A binder at this site had to cover exposed methionine, leucine and aromatic side chains while accommodating the acidic groups and backbone polar atoms scattered among them. That mixed surface, formed mostly by strands and loops, belonged to the UPF0349 protein RBAM_029300 from Bacillus velezensis.

Target sequence: MNPMIEFCVSNLARGSQEALEILEKDPNLDVLEYGCLSYCGKCMESLFALVNGEVVTGGTPAELVDNIYTFIEENPMF

The starting design was a 68-residue minibinder with two helices joined by a loop.

Starting sequence: GLSPLEIRMIELMERWMRLKNRLKAIAREMKKNPFGSAEWRRLNAEYERVRAEFAETWRQMKAVKAAQ

Here is the predicted structure of the unmutated complex.
């Protein structure tokens, strides 16, 4: 079962695009974009994605990618 | 014999997969439409409703796993 990684379109525009592009290449991840129509009260301060609906943040795209993989390792599906 | 917790996990996994597949389908349809268009906004509203159910299902799965 592949973890689902979701990126907010607004946050992609702020700089998380590189993280999305890296993660899209991993066949073990389901990577999606979703629309956050002015709905990012917290997104203005960091890059972020949702991992199975839970927020993971990073200060840079590389840091976000590392934190996403760490989160997956610490929260195994089974 | 499966325990009650194992049965609940199986039911949650089935729901989680169904909701994930639904989100993937909605996201695919959204990409066919201009950002901010009426159809894009309609699909995005549906995506947000389904994502709330998906996130809740994941939280319930984590709770069942912790109880095992």

All structures and binding effects described here were predicted by computation, and none was measured. Each step made one or more replacements in the parent sequence, meaning the best design up to that point, and was judged against it.

## Step 1: K65I

K65I, near the end of the binder's second helix, was computed to be neutral. Lys65 had donated a hydrogen bond to the backbone of target Pro76, whereas isoleucine only grazed target Pro76 and Met77. The bond appeared dispensable, and the starting design remained the parent sequence.

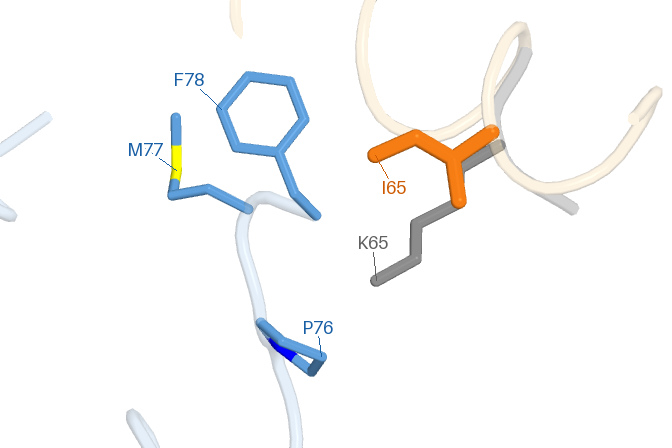
K65I beside target Pro76, Met77 and Phe78, with the old side chain in gray, the new one in orange and target residues in blue. These views use one predicted model apiece and draw its polar contacts as dashes; the discussion ignores those that don't recur across predictions.

## Step 2: K31N

In the first helix, K31N was computed to be unfavorable and was dropped. Lys31 had only brushed target Glu33, and asparagine made no lasting contact. Losing a positive charge near an acidic surface may have mattered, although so faint a contact left the cause uncertain.

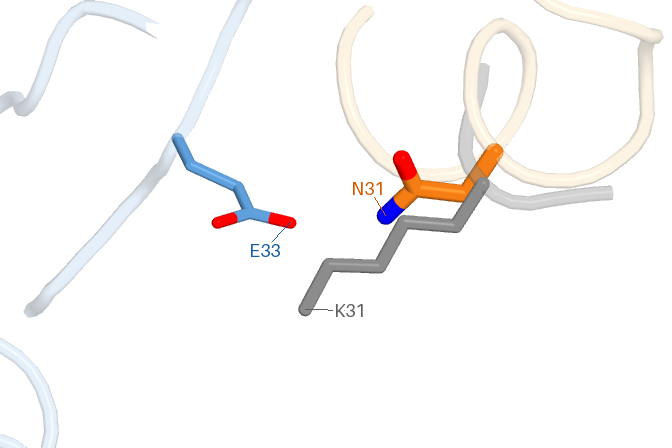
K31N near target Glu33.

## Step 3: Y47A

Y47A, in the second helix, made no appreciable computed difference and was not kept. Tyr47 had hydrogen-bonded to target Glu6 and rested against Leu32 and Tyr34, and alanine retained only the Tyr34 contact. However, binder Leu23 and Ala27 now reached that target tyrosine, which may have compensated for the missing ring.

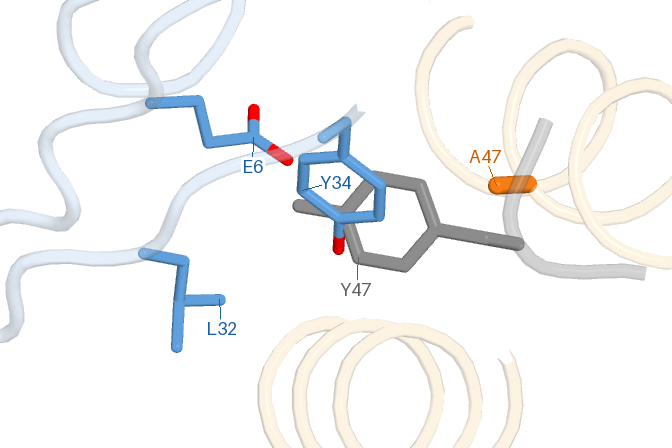
Y47A with target Glu6, Leu32 and Tyr34.

## Step 4: W58T

The second-helix replacement W58T was also computed to be neutral, so tryptophan stayed. Its indole had lain against target Asn52, Glu54 and Met77 and hydrogen-bonded to Glu54. Threonine reached only Met77, but binder Met61 and Lys65 also settled against that methionine, perhaps offsetting the lost surface.

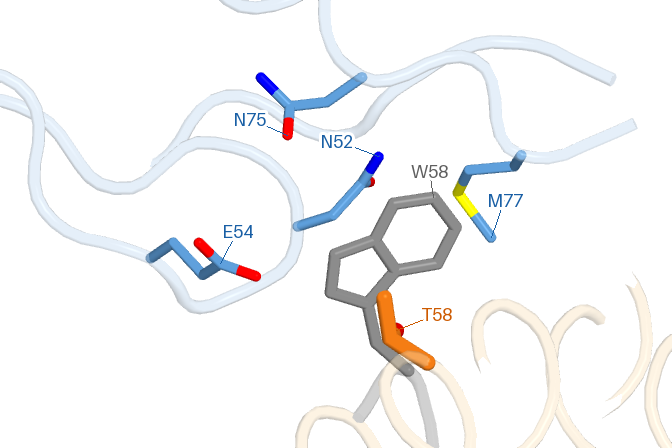
W58T among target Asn52, Glu54, Asn75 and Met77.

## Step 5: W16F

W16F, in the first helix, was computed to be favorable and entered the parent sequence. Phenylalanine preserved the tryptophan's contacts with target Met1 and Met77 and added one with Asn52. Flexible methionine side chains pack well against aromatic faces, and the smaller ring probably fitted this spot more closely.

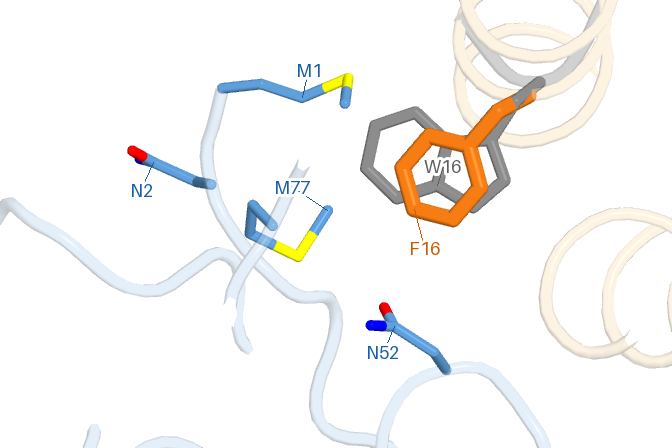
W16F with target Met1, Asn2, Asn52 and Met77.

## Step 6: M17E

At the neighboring position, M17E left predicted binding essentially unchanged and was set aside. Binder Met17 had leaned on target Met1, while glutamate merely skimmed Met1 and Asn2. Either that hydrophobic contact contributed little, or new contacts elsewhere, including binder Phe35 against target Leu37, balanced its loss.

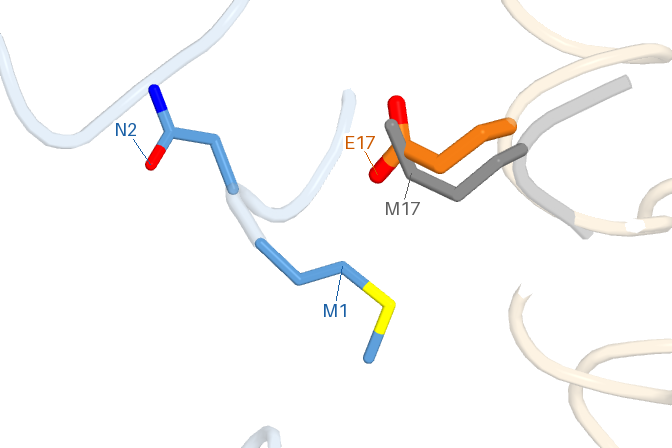
M17E beside target Met1 and Asn2.

## Step 7: K20Y and A55K

Together, K20Y in the first helix and A55K in the second were computed to be unfavorable, and neither was retained. Tyr20 kept the lysine's hydrogen bond to the backbone of target Asn2 and spread onto Met1, but replaced its salt bridge to target Asp30 with a hydrogen bond. Binder position 55 touched target Gly53 both before and after. The lost charge pair was a plausible cause, though neither replacement was tested alone.

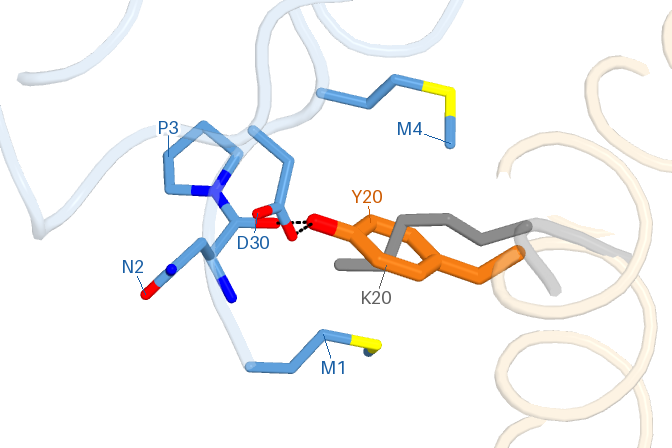
K20Y with target Met1, Asn2, Pro3, Met4 and Asp30.

## Step 8: R51Q

R51Q, midway along the second helix, was computed to be strongly favorable and joined W16F in the parent sequence. Arg51 had formed a salt bridge with target Glu6 in the starting design, but by this stage it simply lay against target Glu6 and Leu50. Glutamine hydrogen-bonded to Glu6 and nestled against both it and target Tyr34.

The shorter side chain may have placed its donor better and let the helices seat more closely. Consistent with this, binder Lys24, Phe35 and Asn44 regained interactions with target Leu32, Val9 and the Gly35 backbone, respectively.

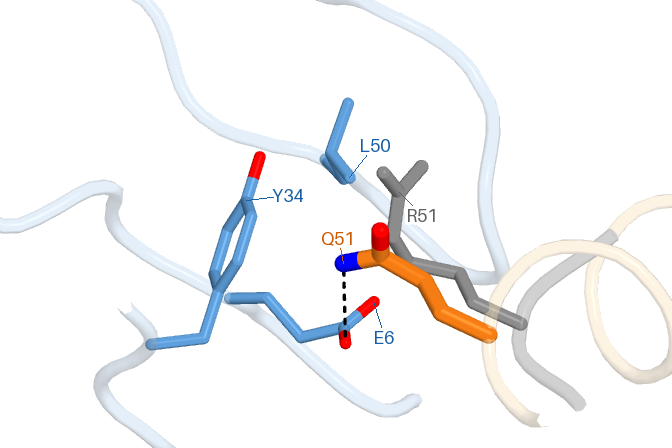
R51Q near target Glu6, Tyr34 and Leu50.

## Step 9: Y47A

Made in the updated parent sequence, Y47A was computed to be strongly unfavorable and was rejected. Alanine again gave up the hydrogen bond to target Glu6 and the packing against Leu32, and binder Gln51 also lost touch with target Tyr34. The same replacement had been neutral in step 3, before W16F and R51Q. Tyr47 and Gln51, a helical turn apart, may have come to work as a pair, a reminder that tolerance in one sequence need not transfer to another.

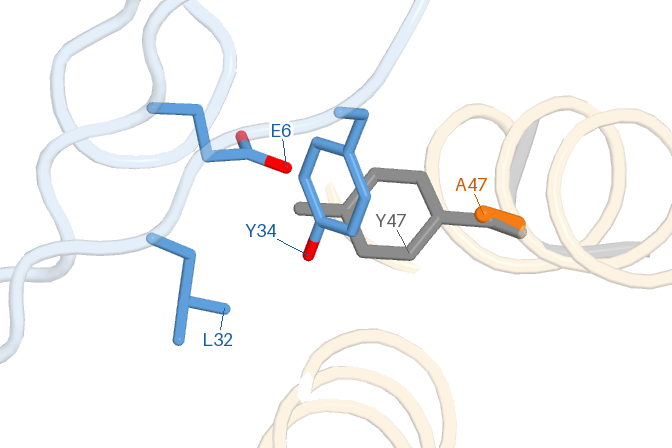
Y47A beside target Glu6, Leu32 and Tyr34.

## Step 10: K65R

The computed effect of K65R was negligible, and lysine stayed. In this parent sequence Lys65 rested on target Phe78. Arginine kept that contact and added hydrogen bonds to the backbone of target Pro76, Met77 and Phe78. Such bonds at a chain end may have gained little because they competed with water and restrained a mobile segment.

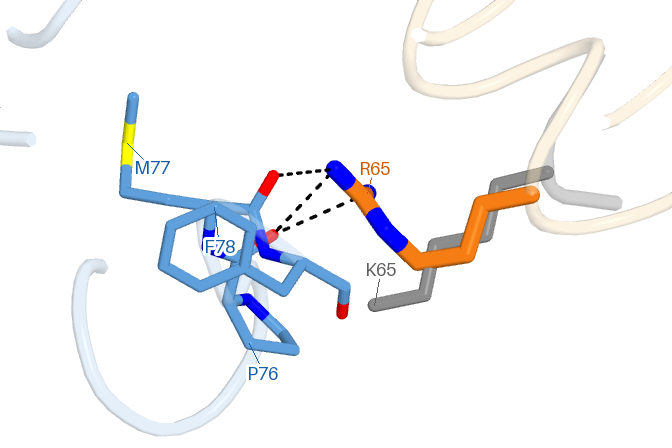
K65R with target Pro76, Met77 and Phe78.

## Step 11: F54I

F54I, in the second helix, was computed to be unfavorable and was discarded. The phenyl ring had spanned target Met4 and Asn52, whereas isoleucine reached only Met4. Farther away, binder Asn44 lost its hold on target Gly35. Hydrophobicity alone seemed insufficient here, where a branched side chain lacked the reach of a flat ring.

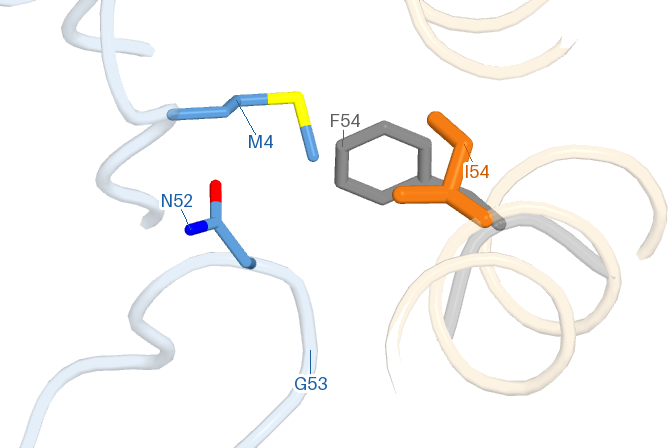
F54I near target Met4, Asn52 and Gly53.

## Step 12: F16N

Back in the first helix, F16N was computed to be unfavorable, so phenylalanine remained. Asparagine still touched target Met1 but no longer met Asn52 or Met77. Alongside step 5, this suggested that the position needed a substantial nonpolar face, which phenylalanine supplied best among the residues tried.

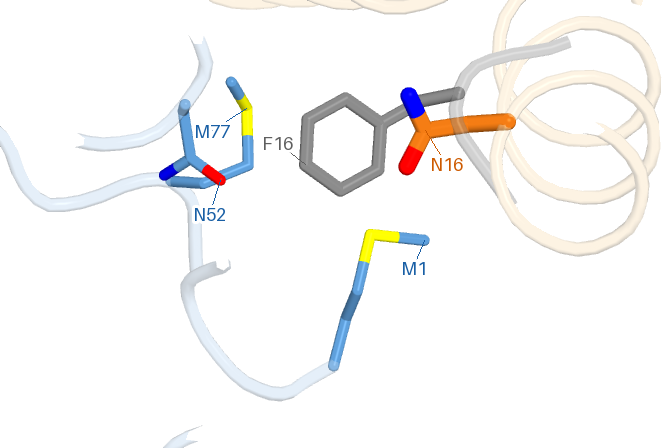
F16N with target Met1, Asn52 and Met77.

## Step 13: K24R

K24R, also in the first helix, came out level in the computation and was not adopted. Both side chains formed a salt bridge with target Asp30 and lay against Leu32. Each offered a positive tip on an aliphatic stalk, which apparently made them interchangeable here.

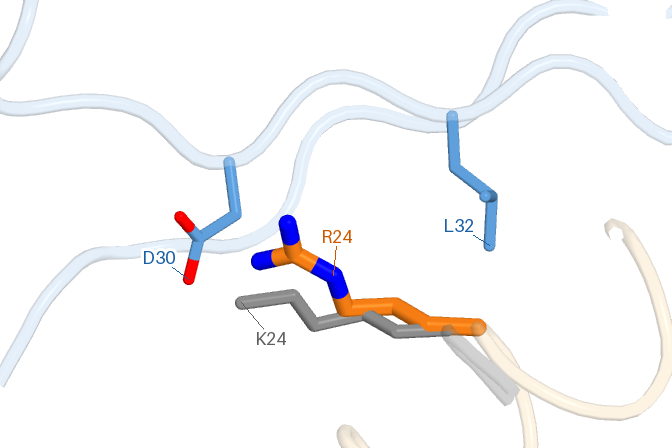
K24R beside target Asp30 and Leu32.

## Step 14: Q51H

Q51H was computed to be neither favorable nor unfavorable, and glutamine was retained. Histidine preserved the hydrogen bond to target Glu6 while its packing moved from Glu6 and Tyr34 to Leu37. This supported the inference that a hydrogen-bonding side chain more compact than arginine suited the position.

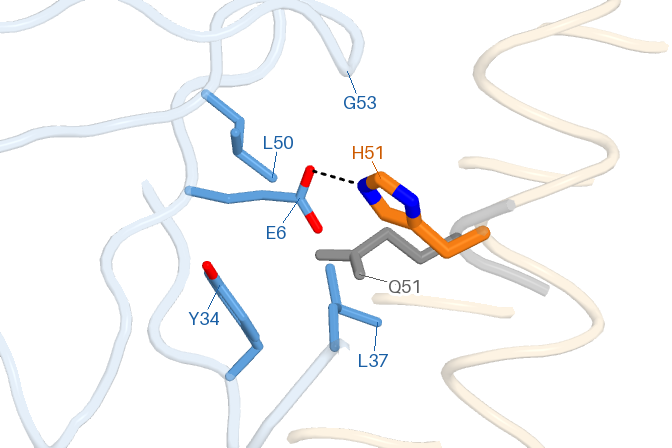
Q51H among target Glu6, Tyr34, Leu37, Leu50 and Gly53.

## Step 15: W58H

The replacement W58H was computed to be unfavorable and went no further. Histidine touched target Asn52 and bonded to its backbone, but gave up the tryptophan's contacts with Glu54 and Met77. Binder Phe16 and Met17 also came away from target Met1. Since threonine had been tolerated in the starting design, this wider loosening was a likelier explanation than smaller size alone.

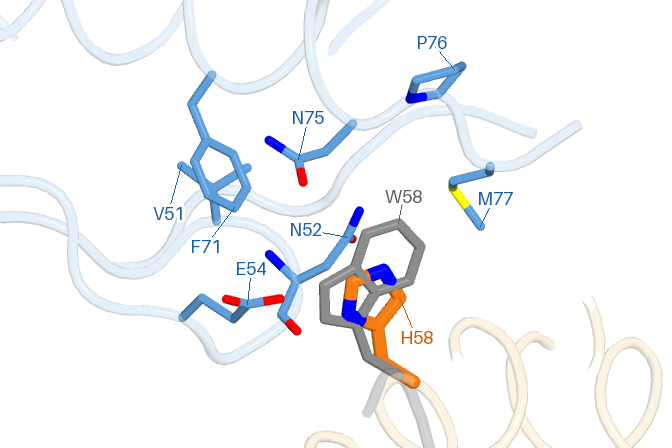
W58H with nearby target residues including Asn52, Glu54, Phe71 and Met77.

## Step 16: W58Y

At the same position, W58Y was computed to be neutral, leaving the parent sequence unchanged. Tyrosine stayed against target Asn52 and Glu54, exchanged Met77 for Phe71, and lacked the hydrogen bond to Glu54. As in step 4, that bond seemed optional when other packing was available.

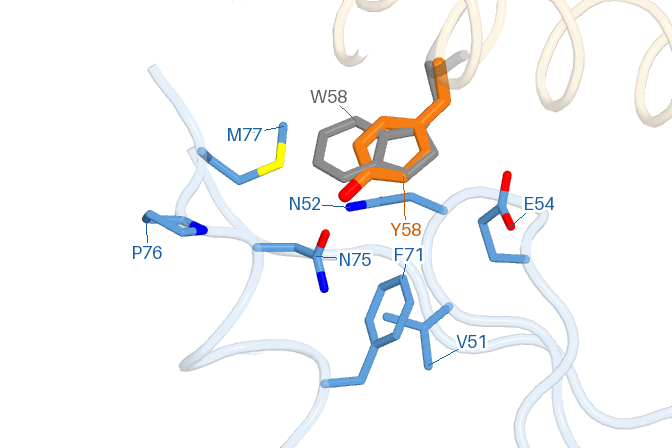
W58Y with nearby target residues including Asn52, Glu54, Phe71 and Met77.

## Step 17: E48V

No clear computed change followed from E48V in the second helix, and it was not carried forward. Glu48 had hydrogen-bonded to the backbone of target Leu37, while valine packed against that residue instead. A polar interaction appeared to have been traded for a nonpolar one of similar worth.

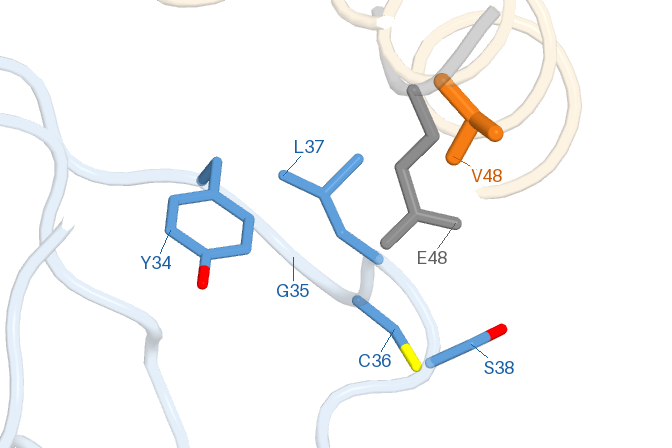
E48V beside target Tyr34, Gly35, Cys36, Leu37 and Ser38.

## Step 18: M17E and F35R

M17E in the first helix and F35R in the binder's loop were together computed to be favorable, and both were kept. Glu17 still touched target Met1, and Arg35 still touched target Val9. Elsewhere, binder Asn44 moved its hydrogen bond from the backbone of target Gly35 to that of Cys36, and binder Tyr47 and Glu48 gained packing against target Leu37.

The unchanged partners of the replaced residues did not explain the gain, though charged groups may have suited the watery rim of the interface. M17E had been neutral in an earlier parent sequence, but F35R was never tested alone, so the credit belonged to the pair.

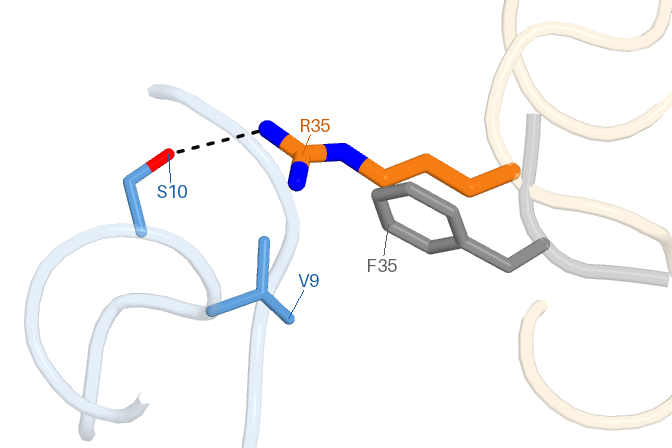
F35R near target Val9 and Ser10.

## The resulting design

The best design overall carried W16F, M17E, F35R and R51Q. It was computed to be far more favorable than the start, and its interface was predicted with confidence.

Final sequence: GLSPLEIRMIELMERFERLKNRLKAIAREMKKNPRGSAEWRRLNAEYERVQAEFAETWRQMKAVKAAQ

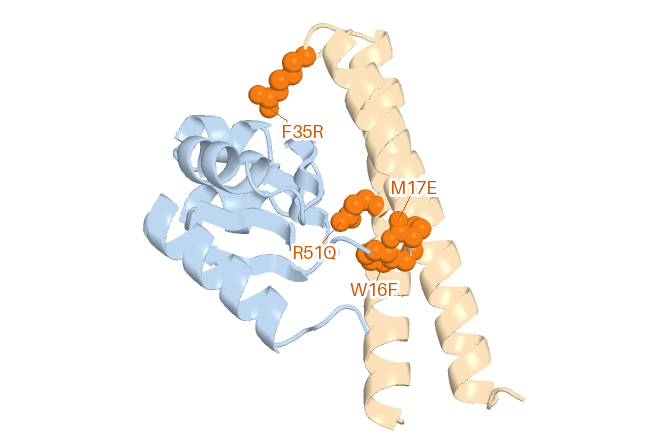
The whole final complex, with the target in pale blue, the binder in pale orange and side chains that differ from the start as orange spheres.

## What the target wanted

The predictions favored a compact hydrogen-bonding residue, glutamine or histidine, at binder position 51 and tyrosine at 47, both engaging target Glu6, with the tyrosine ring covering target Leu32 and Tyr34. They also favored phenylalanine at binder positions 16 and 54, against the patch formed by target Met1, Met4, Asn52 and Met77. Binder position 58 accepted tryptophan or tyrosine, and threonine in the starting background.

Around this core, the preferred designs kept positive charge facing the target's acids: lysine at binder position 20 and lysine or arginine at 24 toward target Asp30, and lysine at 31 near target Glu33. Binder positions 17, 48 and 65 tolerated changes in chemistry, and glutamate at 17 with arginine at 35 was favored as a pair.

The predictions argued against asparagine at binder positions 16 or 31, arginine at 51, isoleucine at 54, histidine at 58, and the combination of tyrosine at 20 with lysine at 55. Above all, they disfavored trimming binder Tyr47 to alanine once Phe16 and Gln51 were in place.